The starting design is an antibody Fv directed at glutaredoxin 2 from Gammaproteobacteria. Its heavy chain (HC) sits mainly against the target's loops and helices, while its light chain (LC) also reaches a strand. All the structures and effects described here are unverified computed predictions, not measurements.

Target sequence: MKPAVTLYHRDGCHLCERMLHELCSLRDELGFEIREVDIDEDPALRQRFHAKIPVLAVGEEILCCHFLDERGLRLELAGD

Starting design: VH: QVQLVQSGAEVKKPGASVKVSCKGSGYTFTDHNIHWVRQAPGQRLEWIGEIDAYYGDAYYNQKFKGRVTLTVDISASTAYMELSSLRSEDTAVYYCARRSFPDKRVPGLDVWGQGTLVTVSS VL: DVVMTQSPLSLPVTPGEPASISCRSSQSFVLSNGNNFLNWYLQKPGQSPQLLIYGASNRASGVPDRFSGSGSGTDFTLKISRVEAEDVGVYYCMQDFEEPYTFGQGTKVEIK

Predicted starting complex, target first:
Amino acid sequence: MKPAVTLYHRDGCHLCERMLHELCSLRDELGFEIREVDIDEDPALRQRFHAKIPVLAVGEEILCCHFLDERGLRLELAGD
Amino acid sequence: QVQLVQSGAEVKKPGASVKVSCKGSGYTFTDHNIHWVRQAPGQRLEWIGEIDAYYGDAYYNQKFKGRVTLTVDISASTAYMELSSLRSEDTAVYYCARRSFPDKRVPGLDVWGQGTLVTVSS
Amino acid sequence: DVVMTQSPLSLPVTPGEPASISCRSSQSFVLSNGNNFLNWYLQKPGQSPQLLIYGASNRASGVPDRFSGSGSGTDFTLKISRVEAEDVGVYYCMQDFEEPYTFGQGTKVEIK
């Protein structure tokens, strides 16, 4: 079972689109699945993340906001 | 010359409501959230909430839940804060402030209005 | 709520001397990409607050280089290398990581 990374995003968010493209370019090398979550579909997620999107989580842990931390992602996935 | 200009001082009785305006100029209004912060005499700054002018969402400090309403009029580049059921403890200077978006790499309240004194007394 | 604690609360200074203000948060804000959600504001007498430092260590536009910020995690410091008369006022740290966003008590810097 591949580890999942979760990208919290919102329509109209160009940083979100950029992070998704970066994740797609790493997906096959690092062996993860990308789960996209639109924060507008859940008021609790909107409240939590509206000012921080894109938010990337690995499992239940938030790894980074706004810009991809590729080094941190590699370290987190290697500890699995 | 980015600036936020607030409406003038108000004197209110307990139980009344107040609506403070905050007009932005010199920038694209919908690119930035407007935050509201108050300062009672001799007290620290206190965050009231924020409104996203692009998405239309408002987010509130739970301390003020049910008494504060934040709105925007995009065509007038103006944000509003309405505080109802006023008490003497609501006497404070009320500020609006602009948050920069993350892609400008200045995450903070980079432009502040001049403040609006709201006095609540019998 | 995240509690922000400043020290000292009052800081009398002599012009030309350094000053240092501490801010401690009840929660850590360190993310792997180095972003900190810790900001510093100065409120000069009779004025609105103004942004000095964002992300713990970055000077806002137009802020003199005698101001510097440092720290991460829960412990943050604002330094003024040589205090000038126009630096008097109340300095606040603020976290914008978790709502409600919260400020420290303020540190009143005044000339003695």

Residues are numbered sequentially along each chain. In CDR-H2, HC Asp52 and Asp57 form salt bridges with target Arg10, and HC Tyr55 lies against it. CDR-H3 meets target Leu15, His66 and Phe67. CDR-L1 covers target Cys64, Cys65 and Asp69, and CDR-L3 hydrogen-bonds to target Gln47, His50 and Lys52. Each trial is compared with the parent sequence, meaning the best design up to that point.

Trial 1 is LC Tyr101Met, at a CDR-L3 tyrosine that grazes target Ala51 and Lys52. With the parent sequence as the baseline, the substitution lowers predicted affinity and is dropped. The variant cannot be placed reliably on the target, so contacts offer no explanation.

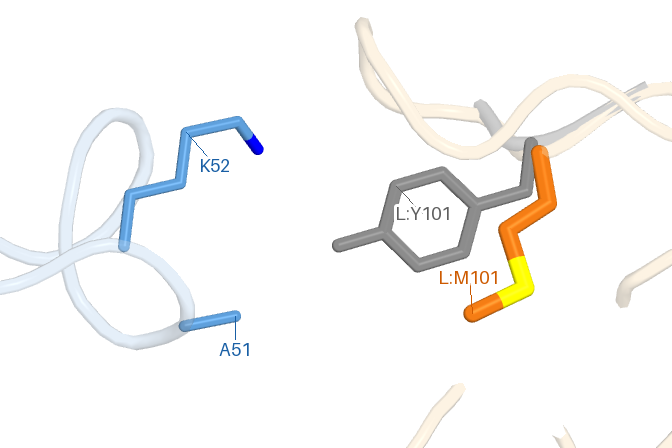
LC Tyr101Met, overlaid on the parent pose near target Ala51 and Lys52, with the old side chain gray, the new one orange and target residues blue. In every panel, a dashed line is a polar contact in that particular model; some don't hold up in repeat predictions, and the text doesn't count them.

Trial 2 is HC Tyr55Phe. The tyrosine rests against target Arg10 and hydrogen-bonds to the backbone of target Asp11. Prediction places the variant below the parent sequence, which stays. Its pose is uncertain, but phenylalanine lacks only the hydroxyl, suggesting that the hydrogen bond matters.

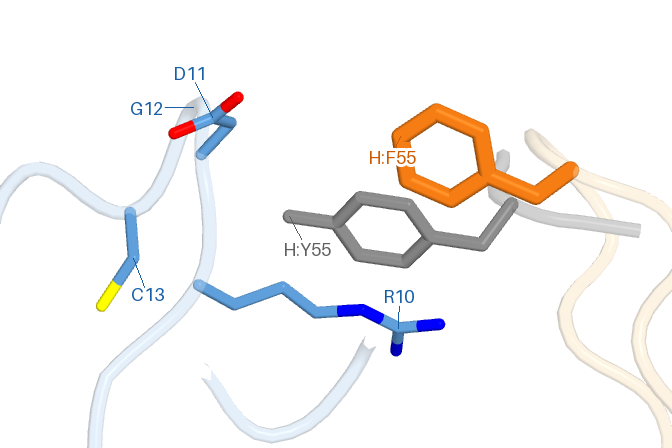
HC Tyr55Phe, overlaid on the parent pose near target Arg10, Asp11, Gly12 and Cys13.

Trial 3 pairs HC Tyr59Asn with HC Pro102Leu. The tyrosine spans target Arg46, Gln47 and His50, and the proline contacts target His66. With both in place, predicted binding falls, and neither is kept. No dependable pose emerges. Losing a broad aromatic surface or loosening CDR-H3 could each be responsible.

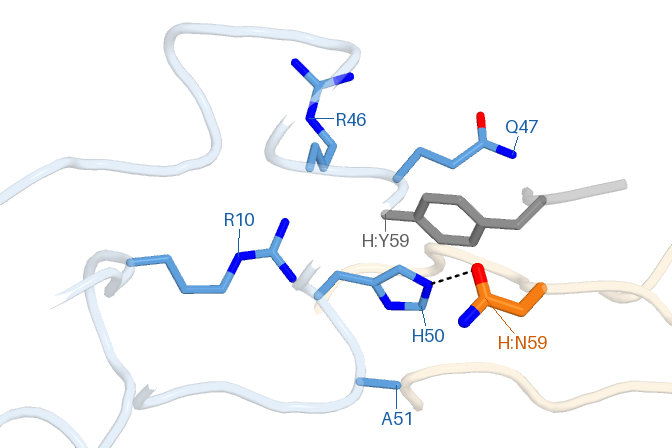
HC Tyr59Asn with target Arg10, Arg46, Gln47, His50 and Ala51.

Trial 4 combines HC Asn33Met, HC Ala53Pro and LC Asp96Asn. Neither HC residue has a steady target contact, and the aspartate brushes target Lys52. This variant is predicted to bind far more tightly and becomes the parent sequence. HC Met33 now meets target Ala51, while the other new residues hold no contact. Elsewhere, HC Tyr55 and Arg99 gain hydrogen bonds to the target backbone at Cys13 and Ala51, respectively, and HC Phe101 reaches target Phe67. The loops may be better seated, though no single substitution can take the credit.

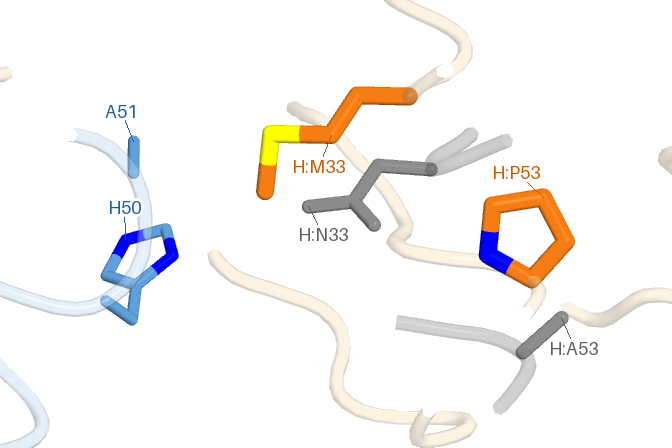
HC Asn33Met and Ala53Pro with target His50 and Ala51.

Trial 5 joins HC Lys104Tyr and LC Phe37Tyr. The lysine touches target Phe67 near the like-charged target Arg18, and the phenylalanine contacts target Cys65 and His66. Of the two designs, neither is the better predicted binder, so the parent sequence stands. HC Tyr104 leaves the target and LC Tyr37 only skims its partners, while HC Arg105 contacts target Phe67. Relief of charge repulsion may offset lost packing.

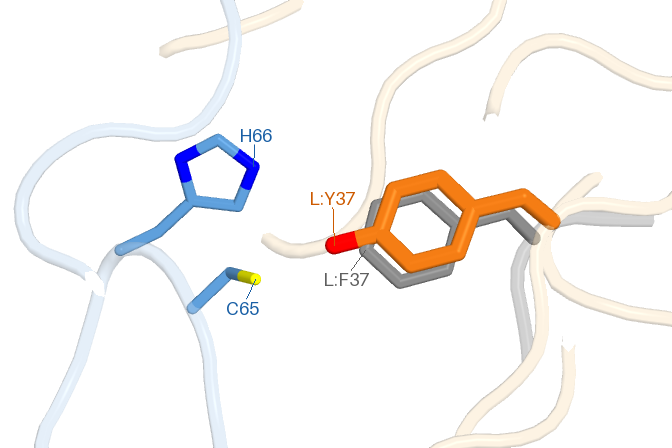
LC Phe37Tyr beside target Cys65 and His66.

Trial 6 makes HC Met33Asn, HC Arg105Val and LC Leu31Asp. The methionine contacts target Ala51, the arginine grazes target Phe67, and the leucine lies along the target strand from Ile62 to Cys65. The variant shows greatly reduced predicted binding and is discarded. Both HC positions lose contact, and LC Asp31 retains only target Cys64. A carboxylate probably suits this largely nonpolar stretch poorly, although its effect is not isolated.

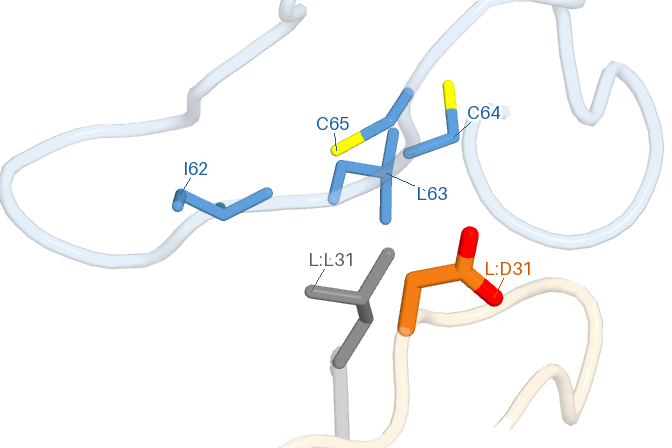
LC Leu31Asp along target Ile62, Leu63, Cys64 and Cys65.

Trial 7 is HC Pro107Asn, at a CDR-H3 proline resting on target His66. Relative to the parent sequence, it sharply lowers predicted affinity and is not retained. The asparagine makes no lasting contact, and HC Phe101 and Lys104 both leave target Phe67. New LC contacts with target Lys52 apparently do not compensate. Proline restricts the backbone, so it may hold this loop in shape.

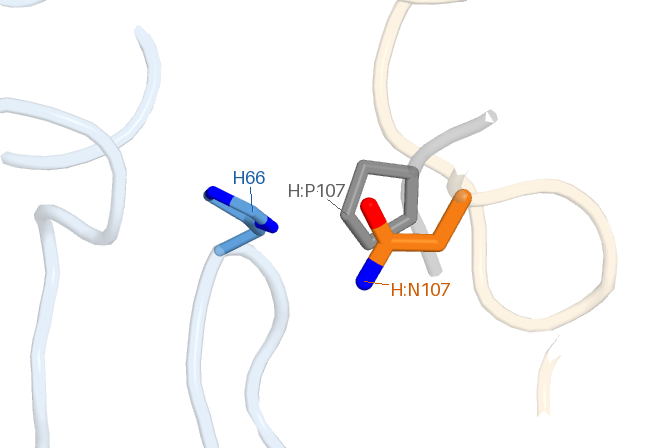
HC Pro107Asn beside target His66.

Trial 8 combines HC Tyr59Arg and LC Tyr101Pro. The HC tyrosine lies against target Gln47 and His50, and the LC tyrosine lightly touches target Ala51. Modelling places the variant far below the parent sequence, which is kept. Without a trustworthy pose the cause is uncertain: arginine may replace the flat ring poorly, or proline may distort CDR-L3.

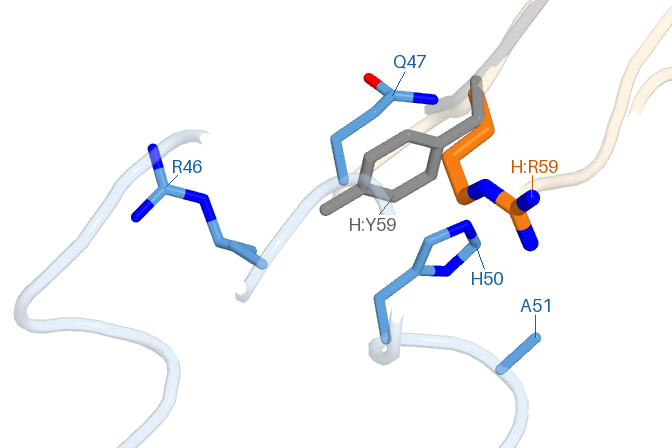
HC Tyr59Arg, overlaid on the parent pose near target Arg46, Gln47, His50 and Ala51.

Trial 9 is LC Ser32Leu. This CDR-L1 serine contacts target Glu61 and hydrogen-bonds to the backbone of target Ile62. With leucine in place, predicted binding rises, and the variant becomes the parent sequence. Leucine gives up the side-chain hydrogen bond but keeps the one between backbones, and it spreads across target Glu61, Ile62, Leu63 and Glu76. Burying more nonpolar surface probably outweighs the lost hydroxyl.

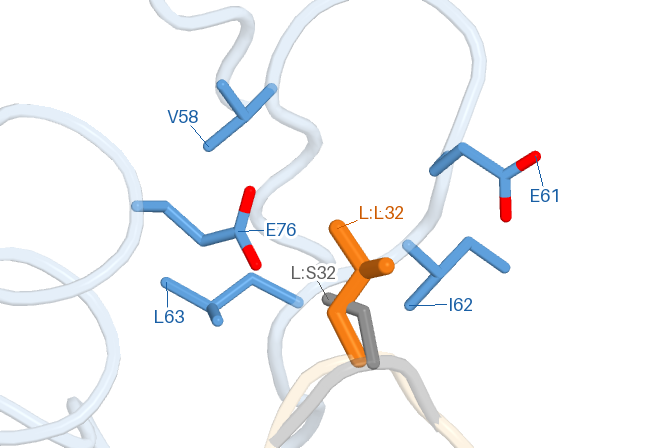
LC Ser32Leu among target Val58, Glu61, Ile62, Leu63 and Glu76.

Trial 10 pairs HC Met33Asn with HC Val106Glu. The methionine touches target Ala51, whereas the valine has no steady partner on the target. The variant is expected to bind more tightly, and both substitutions pass into the parent sequence. HC Glu106 hydrogen-bonds to target His66, which HC Pro102 also contacts. HC Asn33 loses target Ala51, and HC Glu50 loses its hydrogen bond to target His50. Pairing a carboxylate with histidine is a plausible source of the gain, but the glutamate is not tested alone.

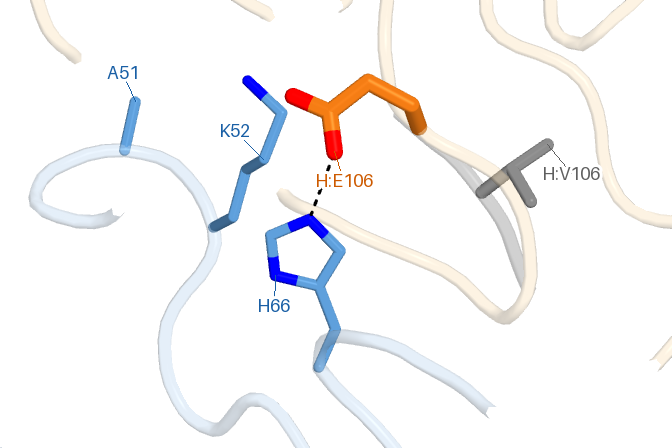
HC Val106Glu with target Ala51, Lys52 and His66.

Trial 11 makes HC Tyr55Asn and HC Glu106Ile. The tyrosine lies on target Arg10 and hydrogen-bonds to the target backbone at Asp11 and Cys13, while the glutamate bonds to target His66. Of the two designs, the parent sequence is by far the better predicted binder, and it stays. Neither new residue holds a target contact. Asparagine is probably too short to reach, and an isoleucine side chain cannot hydrogen-bond.

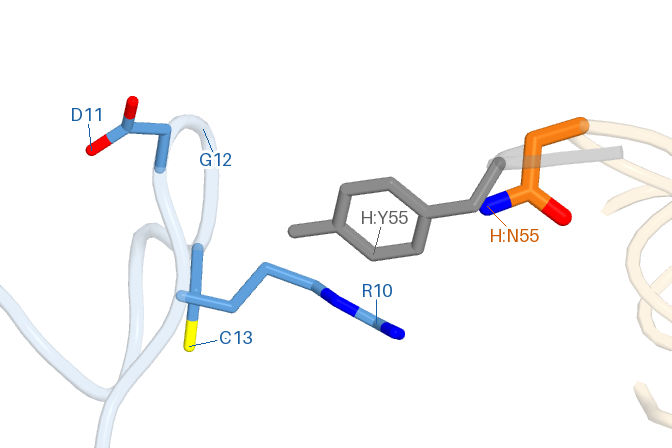
HC Tyr55Asn near target Arg10, Asp11, Gly12 and Cys13.

Trial 12 combines HC Asp57Tyr and LC Tyr101Phe. The aspartate forms a salt bridge with target Arg10, and the LC tyrosine brushes target Ala51 and Lys52. The variant shows much weaker predicted binding and is dropped. HC Tyr57 merely grazes the arginine, and LC Phe101 has no steady contact. The lost charge pair is a likely cause, though the missing LC hydroxyl may contribute.

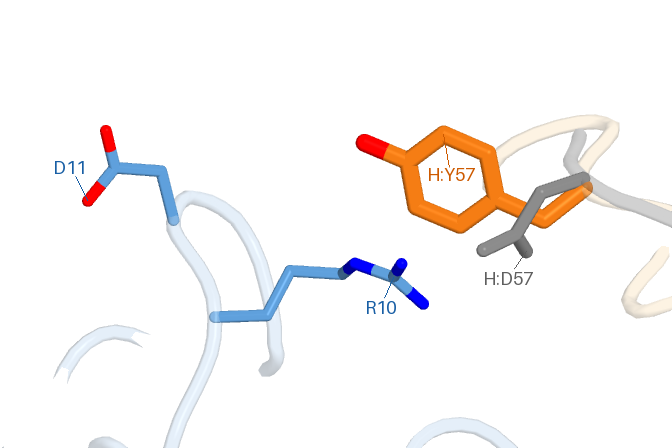
HC Asp57Tyr near target Arg10 and Asp11, with the parent binder overlaid on the variant's pose.

Trial 13 joins HC Tyr55Asp and LC Leu32Tyr. The tyrosine engages target Arg10, Asp11 and Cys13, and the leucine covers target Glu61 to Leu63 and Glu76. Against the parent sequence, the pair greatly lowers predicted affinity and is set aside. LC Tyr32 touches target Leu63 and hydrogen-bonds to target Glu76, but loses the backbone bond to target Ile62. HC Asp55 makes no stable contact, and the HC Asp57 salt bridge disappears. A negative charge near arginine seems not to replace the ring's reach, though either substitution could be costly.

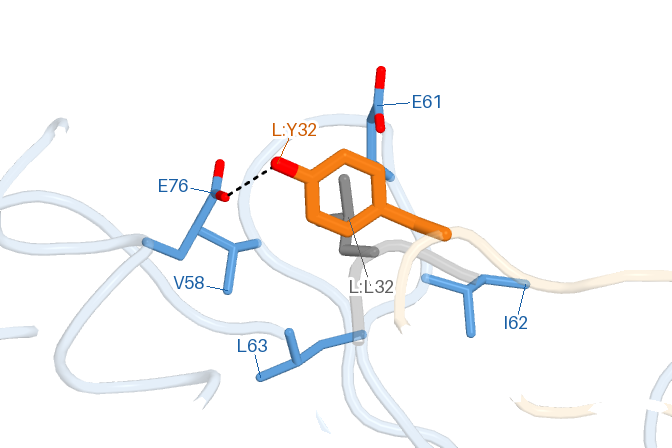
LC Leu32Tyr among target Val58, Glu61, Ile62, Leu63 and Glu76.

Trial 14 is HC Tyr54Asp, at a tyrosine that hydrogen-bonds to the backbone of target Gly12. Prediction puts it about level with the parent sequence, which remains. The aspartate loses that contact and nothing else shifts, suggesting that this bond contributes little.

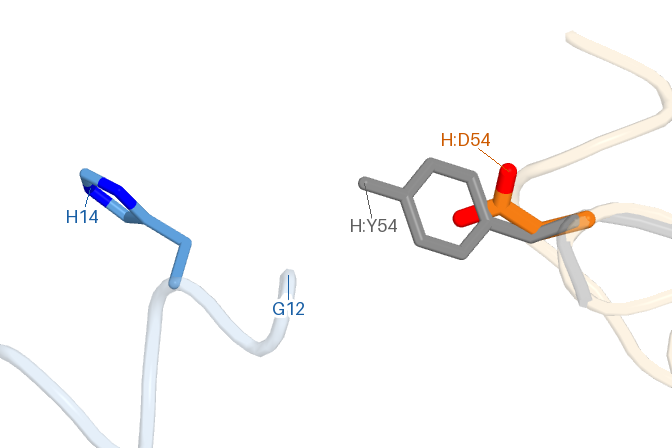
HC Tyr54Asp near target Gly12 and His14.

Trial 15 is HC Pro107Leu, where the proline now only skims target His66. With leucine in place, predicted binding falls, so proline stays. Leucine finds no steady contact, and neighbouring HC Glu106 loses its hydrogen bond to target His66. As with asparagine, the likely cost is a change in loop shape.

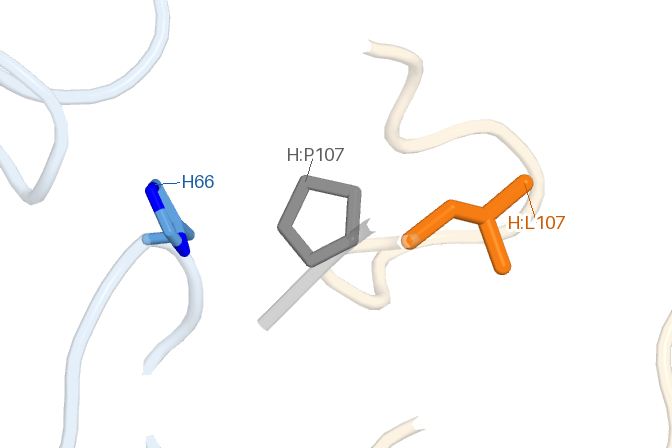
HC Pro107Leu beside target His66.

The best design overall is the variant from trial 10, predicted to bind far better than the start and with a confidently modelled interface. It carries HC Ala53Pro, HC Val106Glu, LC Ser32Leu and LC Asp96Asn.

Final design: VH: QVQLVQSGAEVKKPGASVKVSCKGSGYTFTDHNIHWVRQAPGQRLEWIGEIDPYYGDAYYNQKFKGRVTLTVDISASTAYMELSSLRSEDTAVYYCARRSFPDKREPGLDVWGQGTLVTVSS VL: DVVMTQSPLSLPVTPGEPASISCRSSQSFVLLNGNNFLNWYLQKPGQSPQLLIYGASNRASGVPDRFSGSGSGTDFTLKISRVEAEDVGVYYCMQNFEEPYTFGQGTKVEIK

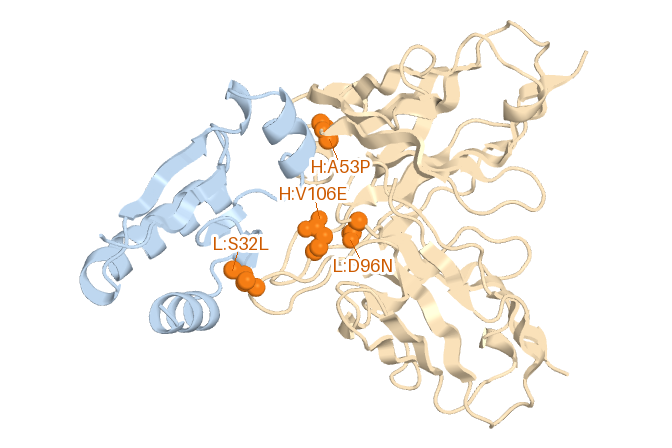
The final complex, with the target pale blue, the binder pale orange and side chains that differ from the start as orange spheres.

At the target loop from Arg10 to Cys13, the predictions favor tyrosine at HC 55, with both ring and hydroxyl, and a carboxylate at HC 57. Along the target strand they favor leucine at LC 32 and probably at LC 31. Around target His66 they favor a hydrogen-bonding glutamate at HC 106 beside proline at HC 107, and over target Gln47 and His50, tyrosine at HC 59. The evidence for HC 57, 59 and 106 and LC 31 comes from combined substitutions, as does that for keeping HC Pro53 and LC Asn96. HC 54 appears more tolerant. The predictions argue against shortening HC Tyr55 or Tyr59, placing a negative charge at LC 31, and replacing HC Pro107 or LC Tyr101, whose light contacts seem to understate their importance.